# Side-chain changes in a minibinder against a HEPN domain protein

A phenylalanine on one helix stands out at the binding site of this target, a HEPN domain-containing protein from Pseudomonadota. Alanines and leucines continue the nonpolar surface, and several arginines lie around it. All structures and mutation effects described here come from computation, with none measured in the laboratory.

Target sequence: MTPALEEAHRLLRLALRDQDTFDLLRPLPKASVAALGFHAQQAIEKALKAVCVRRSMEVRRTHDLAALAHALLEDGVALPVSVDEFRTLNPFAVEYRYDDEIASSMTREDLDGLLSPVLSWAKQQLES

Starting binder, 64 residues: SIDELRAELYRAIRAAPPIFDPDIVDFLIREADKLMDEGPTGEEVLRKIIAHLRDDRDDFRRRQ

Predicted starting complex, target first:
């Protein structure tokens, strides 16, 4: 396995750990949507970066999921959800850490509706 | 004990490689404290989170 392929699989493994944390938190009433969104955003960021690394793309240090998604589209990669849907998660990286009320427009079910397909897609991308 | 779990969790959060930003550390500590009131189920989840944080820290240290 090449160093790039090894790094891509490492990133996916870390993304899956963030997904596992999300899944552990989701049934707990006192786990906030902000915390769930943070882990969903972290998992998706790592999954997108894993696919970028797998494709030998330059990966910038960013929390902007829409920017990562755009880069993949420009590289000819079909995405599992729209760029606008990725953009809805960007505030969880920074803004929503301070205000649970803003995150109330998204439910934990909404967050999983993005997280699950993106992680499944990333696994398929690394297998091909 | 719950006091030992709390101390262990805070240490793990502060040492996690992607989390050196004080604002992220403070956020994660606040959210983790909410789970301390979930009883044995919350404690079990927190122990699994600690294990994940430690694995991430150990992986980061090996790659330096």
């Amino acid at each position: 396995m090449t160093p790039a392929l090894e790094e891509a699989h490492r990133l996916l493994r870390l993304a899956l750990r963030d997904q596992d944390t999300f899944d552990l938190l989701r049934p707990l009433p006192k786990a906030s949507v902000a915390a769930l969104g943070f882990h969903a955003q972290q998992a998706i960021e790592k999954a997108l970066k894993a696919v970028c690394v797998r494709r030998s793309m330059e990966v910038r240090r960013t929390h902007d999921l829409a920017a990562l998604a755009h880069a993949l589209l420009e590289d000819g990669v079909a995405l599992p959800v729209s760029v606008d849907e990725f953009r809805t998660l960007n505030p969880f990286a920074v803004e929503y850490r301070y205000d649970d009320e803003i995150a109330s427009s998204m439910t934990r079910e909404d967050l999983d509706g993005l997280l699950s397909p993106v992680l499944s897609w990333a696994k398929q991308q690394l297998e091909s | 004990s719950i006091d030992e779990l709390r101390a262990e969790l805070y240490r793990a959060i502060r040492a996690a490689p992607p989390i050196f930003d004080p604002d992220i550390v403070d956020f994660l500590i606040r959210e983790a404290d909410k789970l301390m009131d979930e009883g044995p189920t919350g404690e079990e989840v927190l122990r699994k989170i600690i294990a994940h944080l430690r694995d991430d820290r150990d992986d980061f240290r090996r790659r330096q």

The binder faces the target with helices 2 and 3, and helix 2 covers that phenylalanine, target F38. Each design mutates the parent, meaning the best binder so far.

## 1. E38A+K48A

Binder E38, in a loop, rests against target K30 and hydrogen-bonds to its backbone, while K48 in helix 3 lies against target L24. Trimming both to alanine is predicted to be severely damaging. No reliable binding arrangement emerges, so either lost side chain could be responsible.

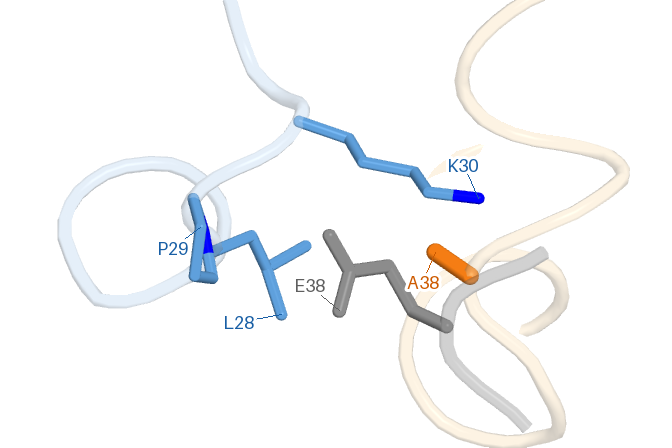
E38A beside target L28, P29 and K30, with the old side chain gray, the new one orange and target residues blue. In every panel, a dashed line is a polar contact in that particular model; only those that persist from model to model count as bonds in the text.

## 2. L35E

L35 in binder helix 2 nestles against target L28, K30 and A31. With glutamate here, predicted affinity decreases sharply, and the binder cannot be placed with confidence. A likely reason is the cost of pressing a charged group onto a largely nonpolar patch, even with a lysine nearby.

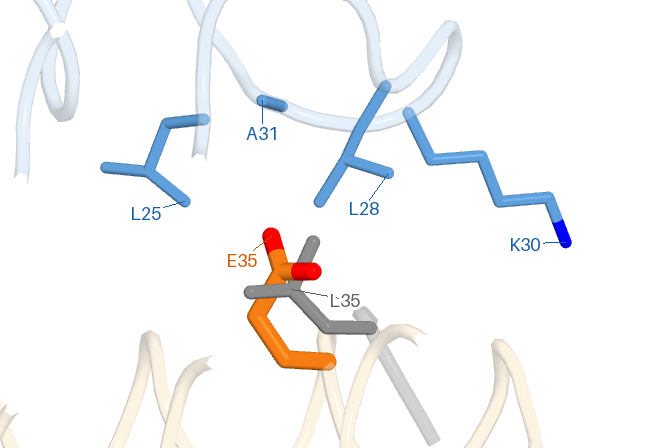
L35E with target L25, L28, K30 and A31.

## 3. R30N+E31Y

In helix 2, binder R30 hydrogen-bonds to the backbone of target R97, and E31 hydrogen-bonds to target S32 while touching A35. The pair of mutations is predicted to be highly damaging and leaves the complex uncertain. Asparagine may be too short or tyrosine too bulky, but their effects cannot be separated.

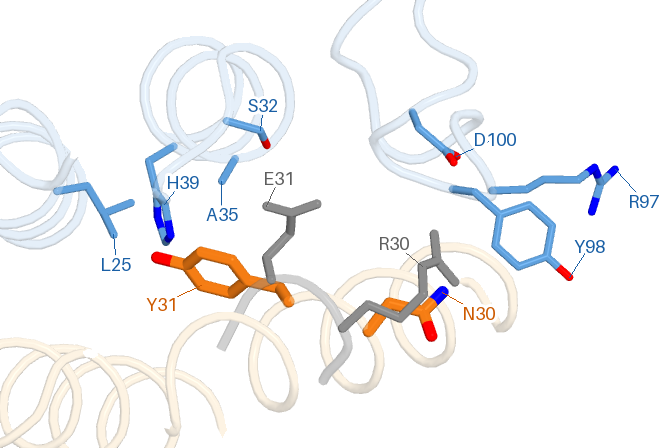
R30N+E31Y among target residues including S32, A35 and R97.

## 4. F27I+E31M

Binder F27 in helix 2 sets its ring among target A34, A35, F38 and R97, one turn from the bond between binder E31 and target S32. Predicted affinity decreases greatly, with no dependable model of the complex. Losing the flat ring, the hydrogen bond or both could account for this.

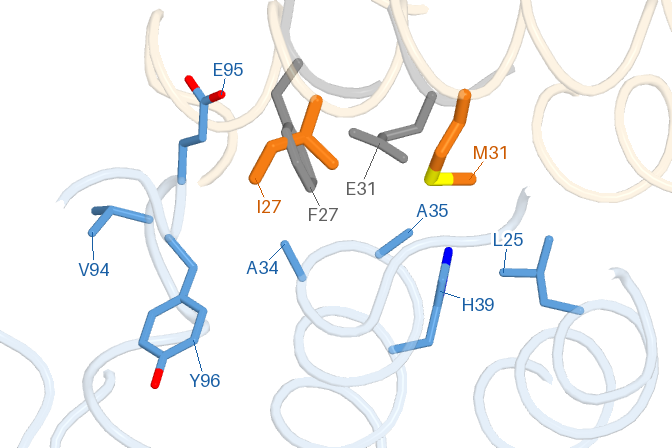
F27I+E31M near target residues including L25, A34, A35 and H39.

## 5. D23E

Binder D23 in helix 2 leans on target Y98 and hydrogen-bonds to it. Lengthening it by one carbon is predicted to be very damaging. E23 leaves Y98 and only grazes target R97, although binder L35 gains contact with target L25 and binder H52 a hydrogen bond to target T21. Since the charge is unchanged, the longer side chain probably fits poorly.

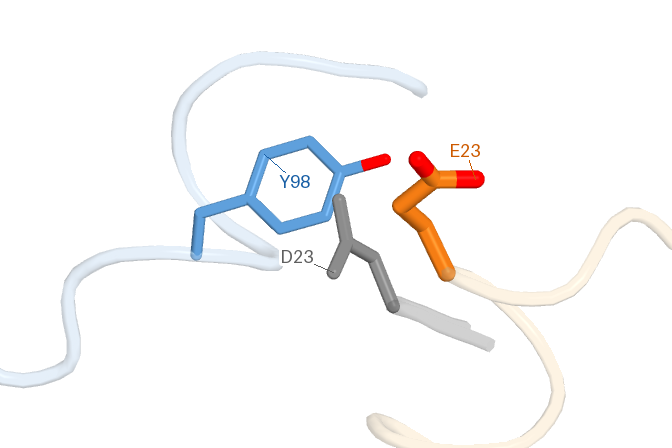
D23E beside target Y98.

## 6. R30K

This mutation keeps the positive charge of binder R30, which bonds to the backbone of target R97. Predicted affinity decreases steeply, and no trustworthy placement is found. Charge alone appears insufficient: the reach and hydrogen-bonding geometry of arginine probably matter.

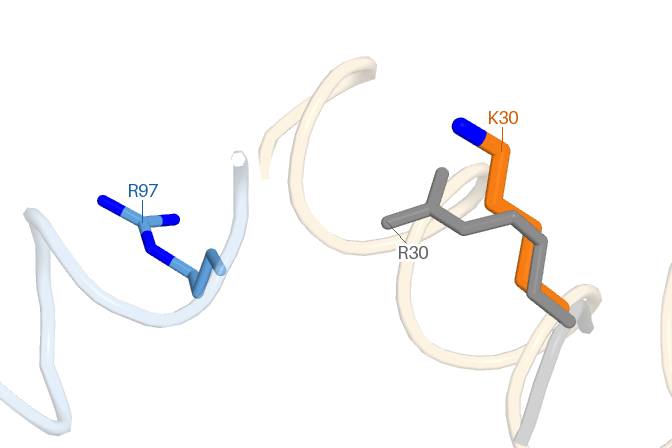
R30K beside target R97.

## 7. G42A

G42 in binder helix 3 has no consistent contact with the target. Alanine is predicted to be advantageous, and this design becomes the parent. The new methyl group just brushes target L28. Elsewhere, binder D56 gains contact with target L14, while binder D37 loses its contact and salt bridge with target K30. Alanine favors helices more than glycine does, so a steadier helix 3 may explain more than the light contact.

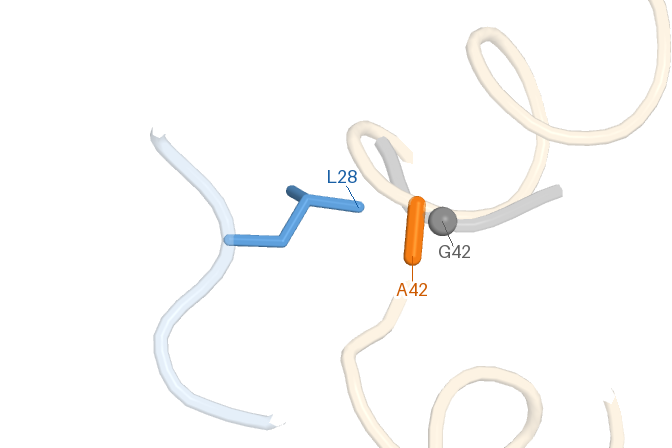
G42A beside target L28.

## 8. R63N

Near the end of helix 3, binder R63 forms a salt bridge with target E7 and lies against the like-charged target R10. Asparagine is predicted to be tolerated, with no clear gain, so the parent stays. N63 hydrogen-bonds to E7 and still touches R10. Giving up an attraction and a repulsion together may roughly cancel out.

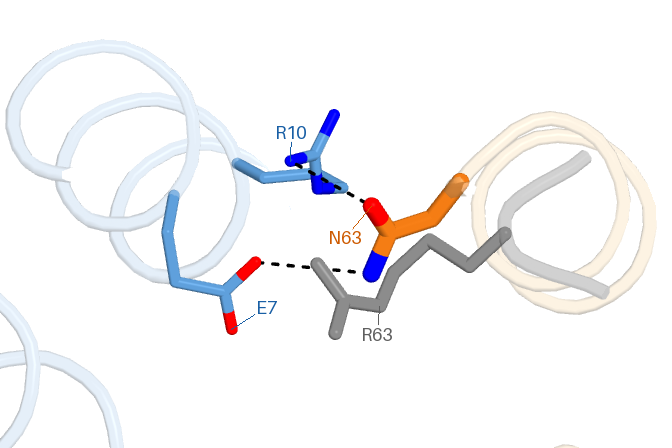
R63N with target E7 and R10.

## 9. I24T+V45A

Binder I24 in helix 2 sits against target F38 and R97, and V45 in helix 3 against target L24 and L28. Predicted affinity increases, and both mutations join G42A in the parent.

T24 keeps the contact with F38 and hydrogen-bonds to R97, while A45 only skims the two leucines. Binder F20 now meets target F38, and binder A42 settles onto target L28. Threonine offers a methyl and a hydroxyl group, which may suit a spot between a ring and an arginine, and the smaller alanine may let helix 3 sit closer. Neither mutation is tested alone.

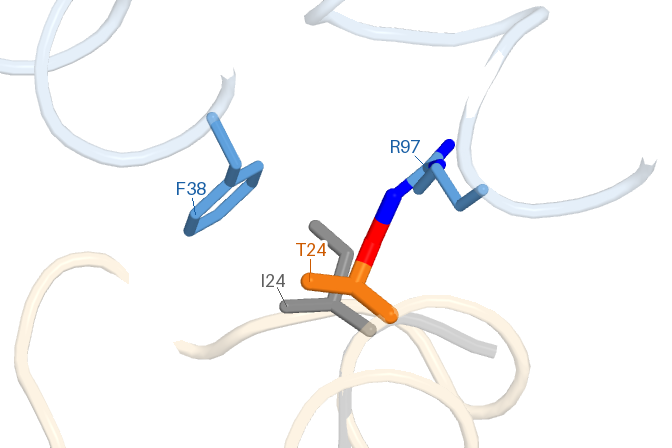
I24T with target F38 and R97.

## 10. R30D+L35I

Binder R30 bonds to the backbone of target R97, and binder L35 covers target L28, K30 and A31. The combination is predicted to be damaging and is not kept. I35 touches the same residues as leucine, but D30 has no lasting target contact. Binder E38 regains its backbone bond to target K30, and binder D59 trades a salt bridge with target R17 for one with R10. The missing arginine bond is the likelier cause, though isoleucine may contribute.

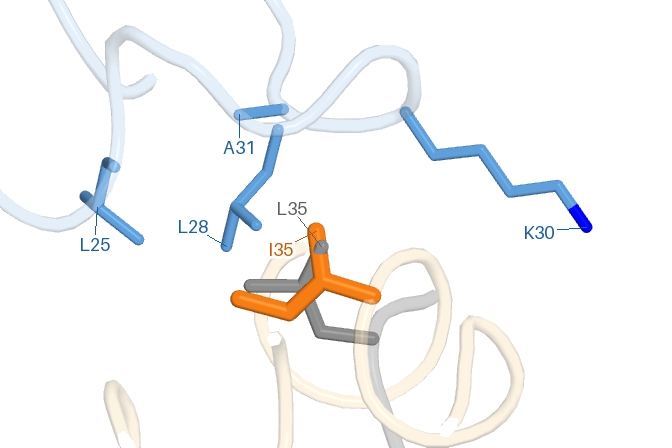
L35I with target L25, L28, K30 and A31.

## 11. E44R

E44 in binder helix 3 makes no regular contact with the target. Reversing its charge leaves predicted affinity about the same, and the parent is retained. R44 also stays clear of the target, which probably explains the tolerance.

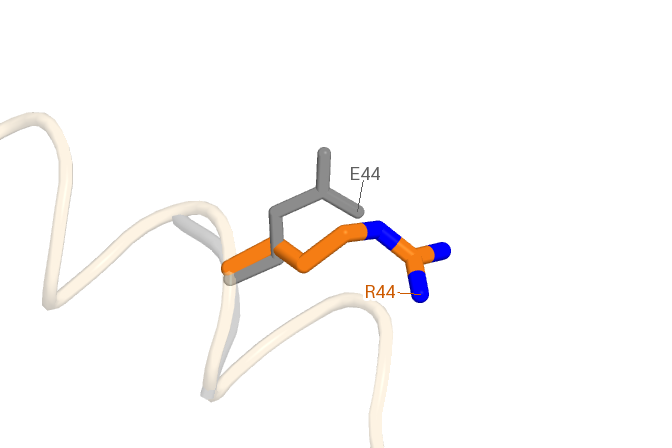
E44R, with no target residue near enough to draw.

## 12. E38A+D59H

In the parent, loop residue E38 touches target K30, and D59 in helix 3 forms salt bridges with target R13 and R17. A large decrease in predicted affinity follows. A38 hardly reaches K30, and H59 lies against target R10 and L14 without either bridge. Binder D55 picks up a salt bridge to target R17, while binder D56 leaves target L14. The lost acid at 59 is a plausible cause, but this design cannot apportion the effect.

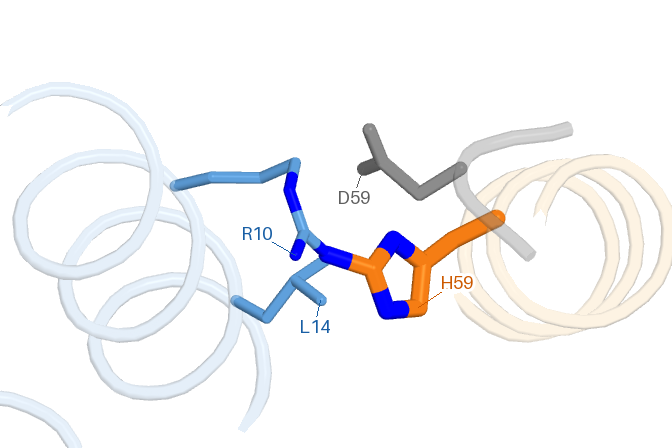
D59H with target R10 and L14, the old binder overlaid on the new pose.

## 13. F27M

The ring of binder F27 contacts target A34, A35, F38 and R97. Methionine is predicted to be severely damaging. It keeps only A35 and F38, and the losses spread: binder T24 loses its bond to target R97, L35 its contact with target A31, and D56 its salt bridge to target R17. New bonds from binder E31 and K34 to the target backbone do not compensate. The site seems to need the broad, rigid ring, beyond simple hydrophobicity.

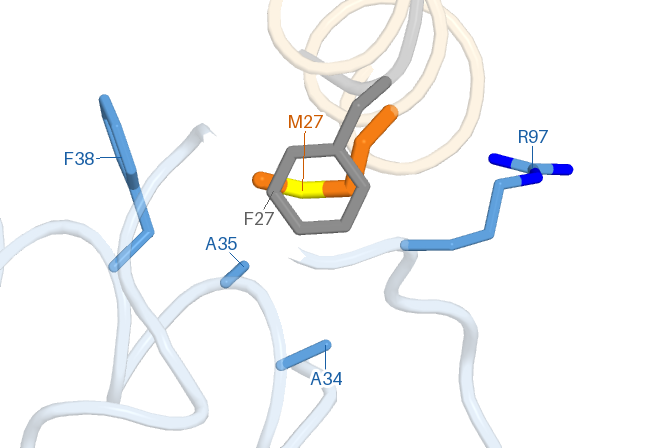
F27M with target A34, A35, F38 and R97.

## 14. D23G

Glycine removes the side chain of binder D23, which touches and hydrogen-bonds to target Y98. The mutation is predicted to be tolerated, though it is not carried forward. G23 makes only a faint contact with target R97. The Y98 interaction thus looks dispensable, at least in this parent, suggesting that D23E suffers more from accommodating glutamate than from losing that bond.

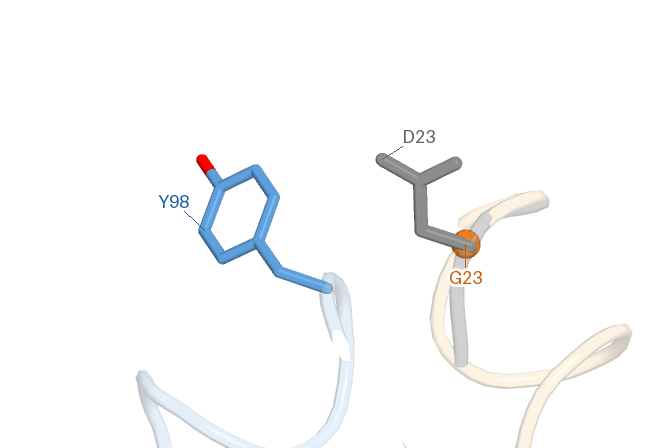
D23G beside target Y98.

## 15. I29R+K48A

Binder I29 in helix 2 has no stable target contact, whereas binder K48 rests on target L24. Predicted affinity decreases markedly, and the binder shifts. R29 remains off the interface, and A48 meets target T21. Binder L35, D37 and E38 gain contacts around target L25 and K30, but binder F20, A42 and I49 lose theirs with target F38, L28 and T21, respectively. Arginine might disturb the binder's own packing, or the long lysine might be needed to seat helix 3.

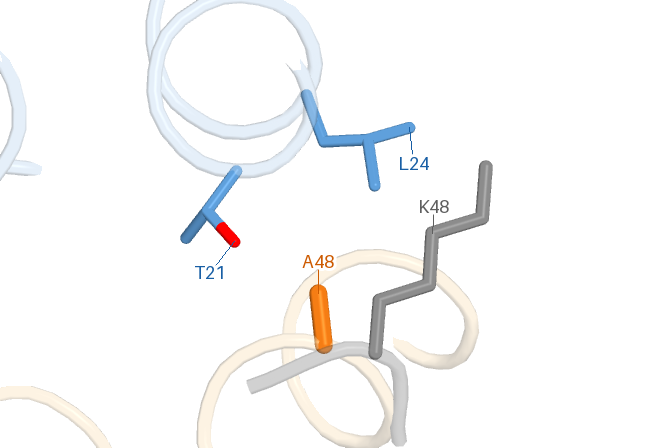
K48A with target T21 and L24, the old binder overlaid on the new pose.

## 16. L28V+H52Y

Binder L28 in helix 2 touches target F38, while H52 in helix 3 lies against target R17 and D20 and hydrogen-bonds to the latter. Together the mutations are predicted to be strongly damaging. The binder moves, V28 loses touch with the target, and Y52 bonds to target Q42 instead. Binder F20 also leaves target F38, and binder I49 leaves target L25. Poorer coverage of F38 and the bulk of tyrosine are both possible causes.

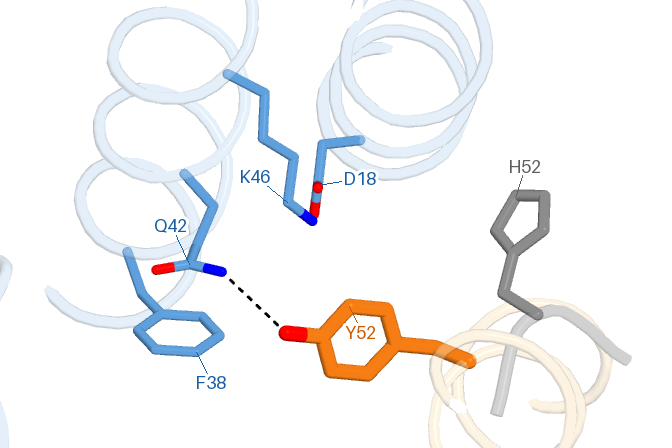
H52Y with target D18, F38, Q42 and K46, the old binder overlaid on the new pose.

## 17. D59H

Binder D59, the salt-bridge partner of target R13 and R17, now changes on its own. Predicted affinity decreases sharply. H59 hydrogen-bonds to R13, but a mostly neutral histidine is probably a poor substitute for an acid between two arginines. This mutation could account for the loss in design 12, leaving the effect of E38A unresolved.

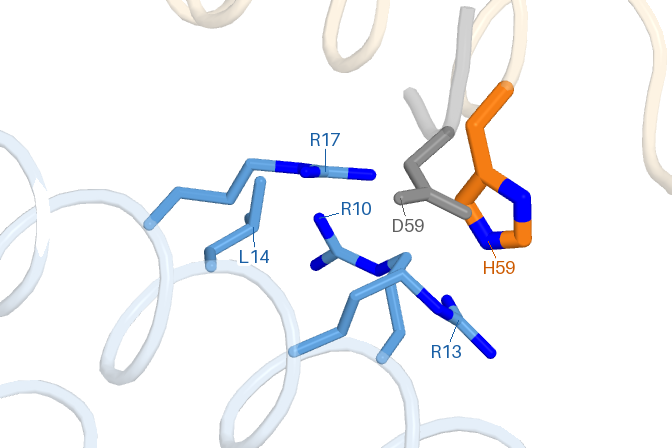
D59H with target R10, R13, L14 and R17.

## What the target wants from a binder

The best binder is design 9, carrying I24T+G42A+V45A. Its predicted affinity is far above that of the starting binder, and its interface is modelled with confidence.

Final sequence: SIDELRAELYRAIRAAPPIFDPDTVDFLIREADKLMDEGPTAEEALRKIIAHLRDDRDDFRRRQ

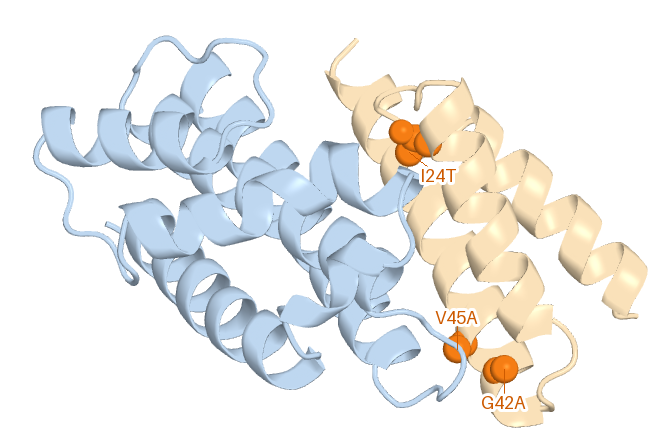
The final complex, with the target pale blue, the binder pale orange and the side chains of I24T+G42A+V45A as orange spheres.

On helix 2, the predictions favor phenylalanine at binder position 27, covering target F38 together with binder T24, L28 and the nearby loop residue F20. They also favor a nonpolar side chain such as leucine at 35, and arginine at 30 to reach the backbone of target R97.

On helix 3, they favor alanine over glycine at 42 and an acid at 59, facing target R13 and R17. Alanine at 45 is favored in combination with threonine at 24. Binder E31, K48 and H52, like L28, are sensible to keep, although the evidence comes only from paired mutations.

The predictions argue against glutamate at 23 or 35, histidine at 59, and even the mild-looking F27M and R30K. There appears to be more freedom in glycine at 23, arginine at 44 and asparagine at 63, each of which leaves predicted affinity about the same.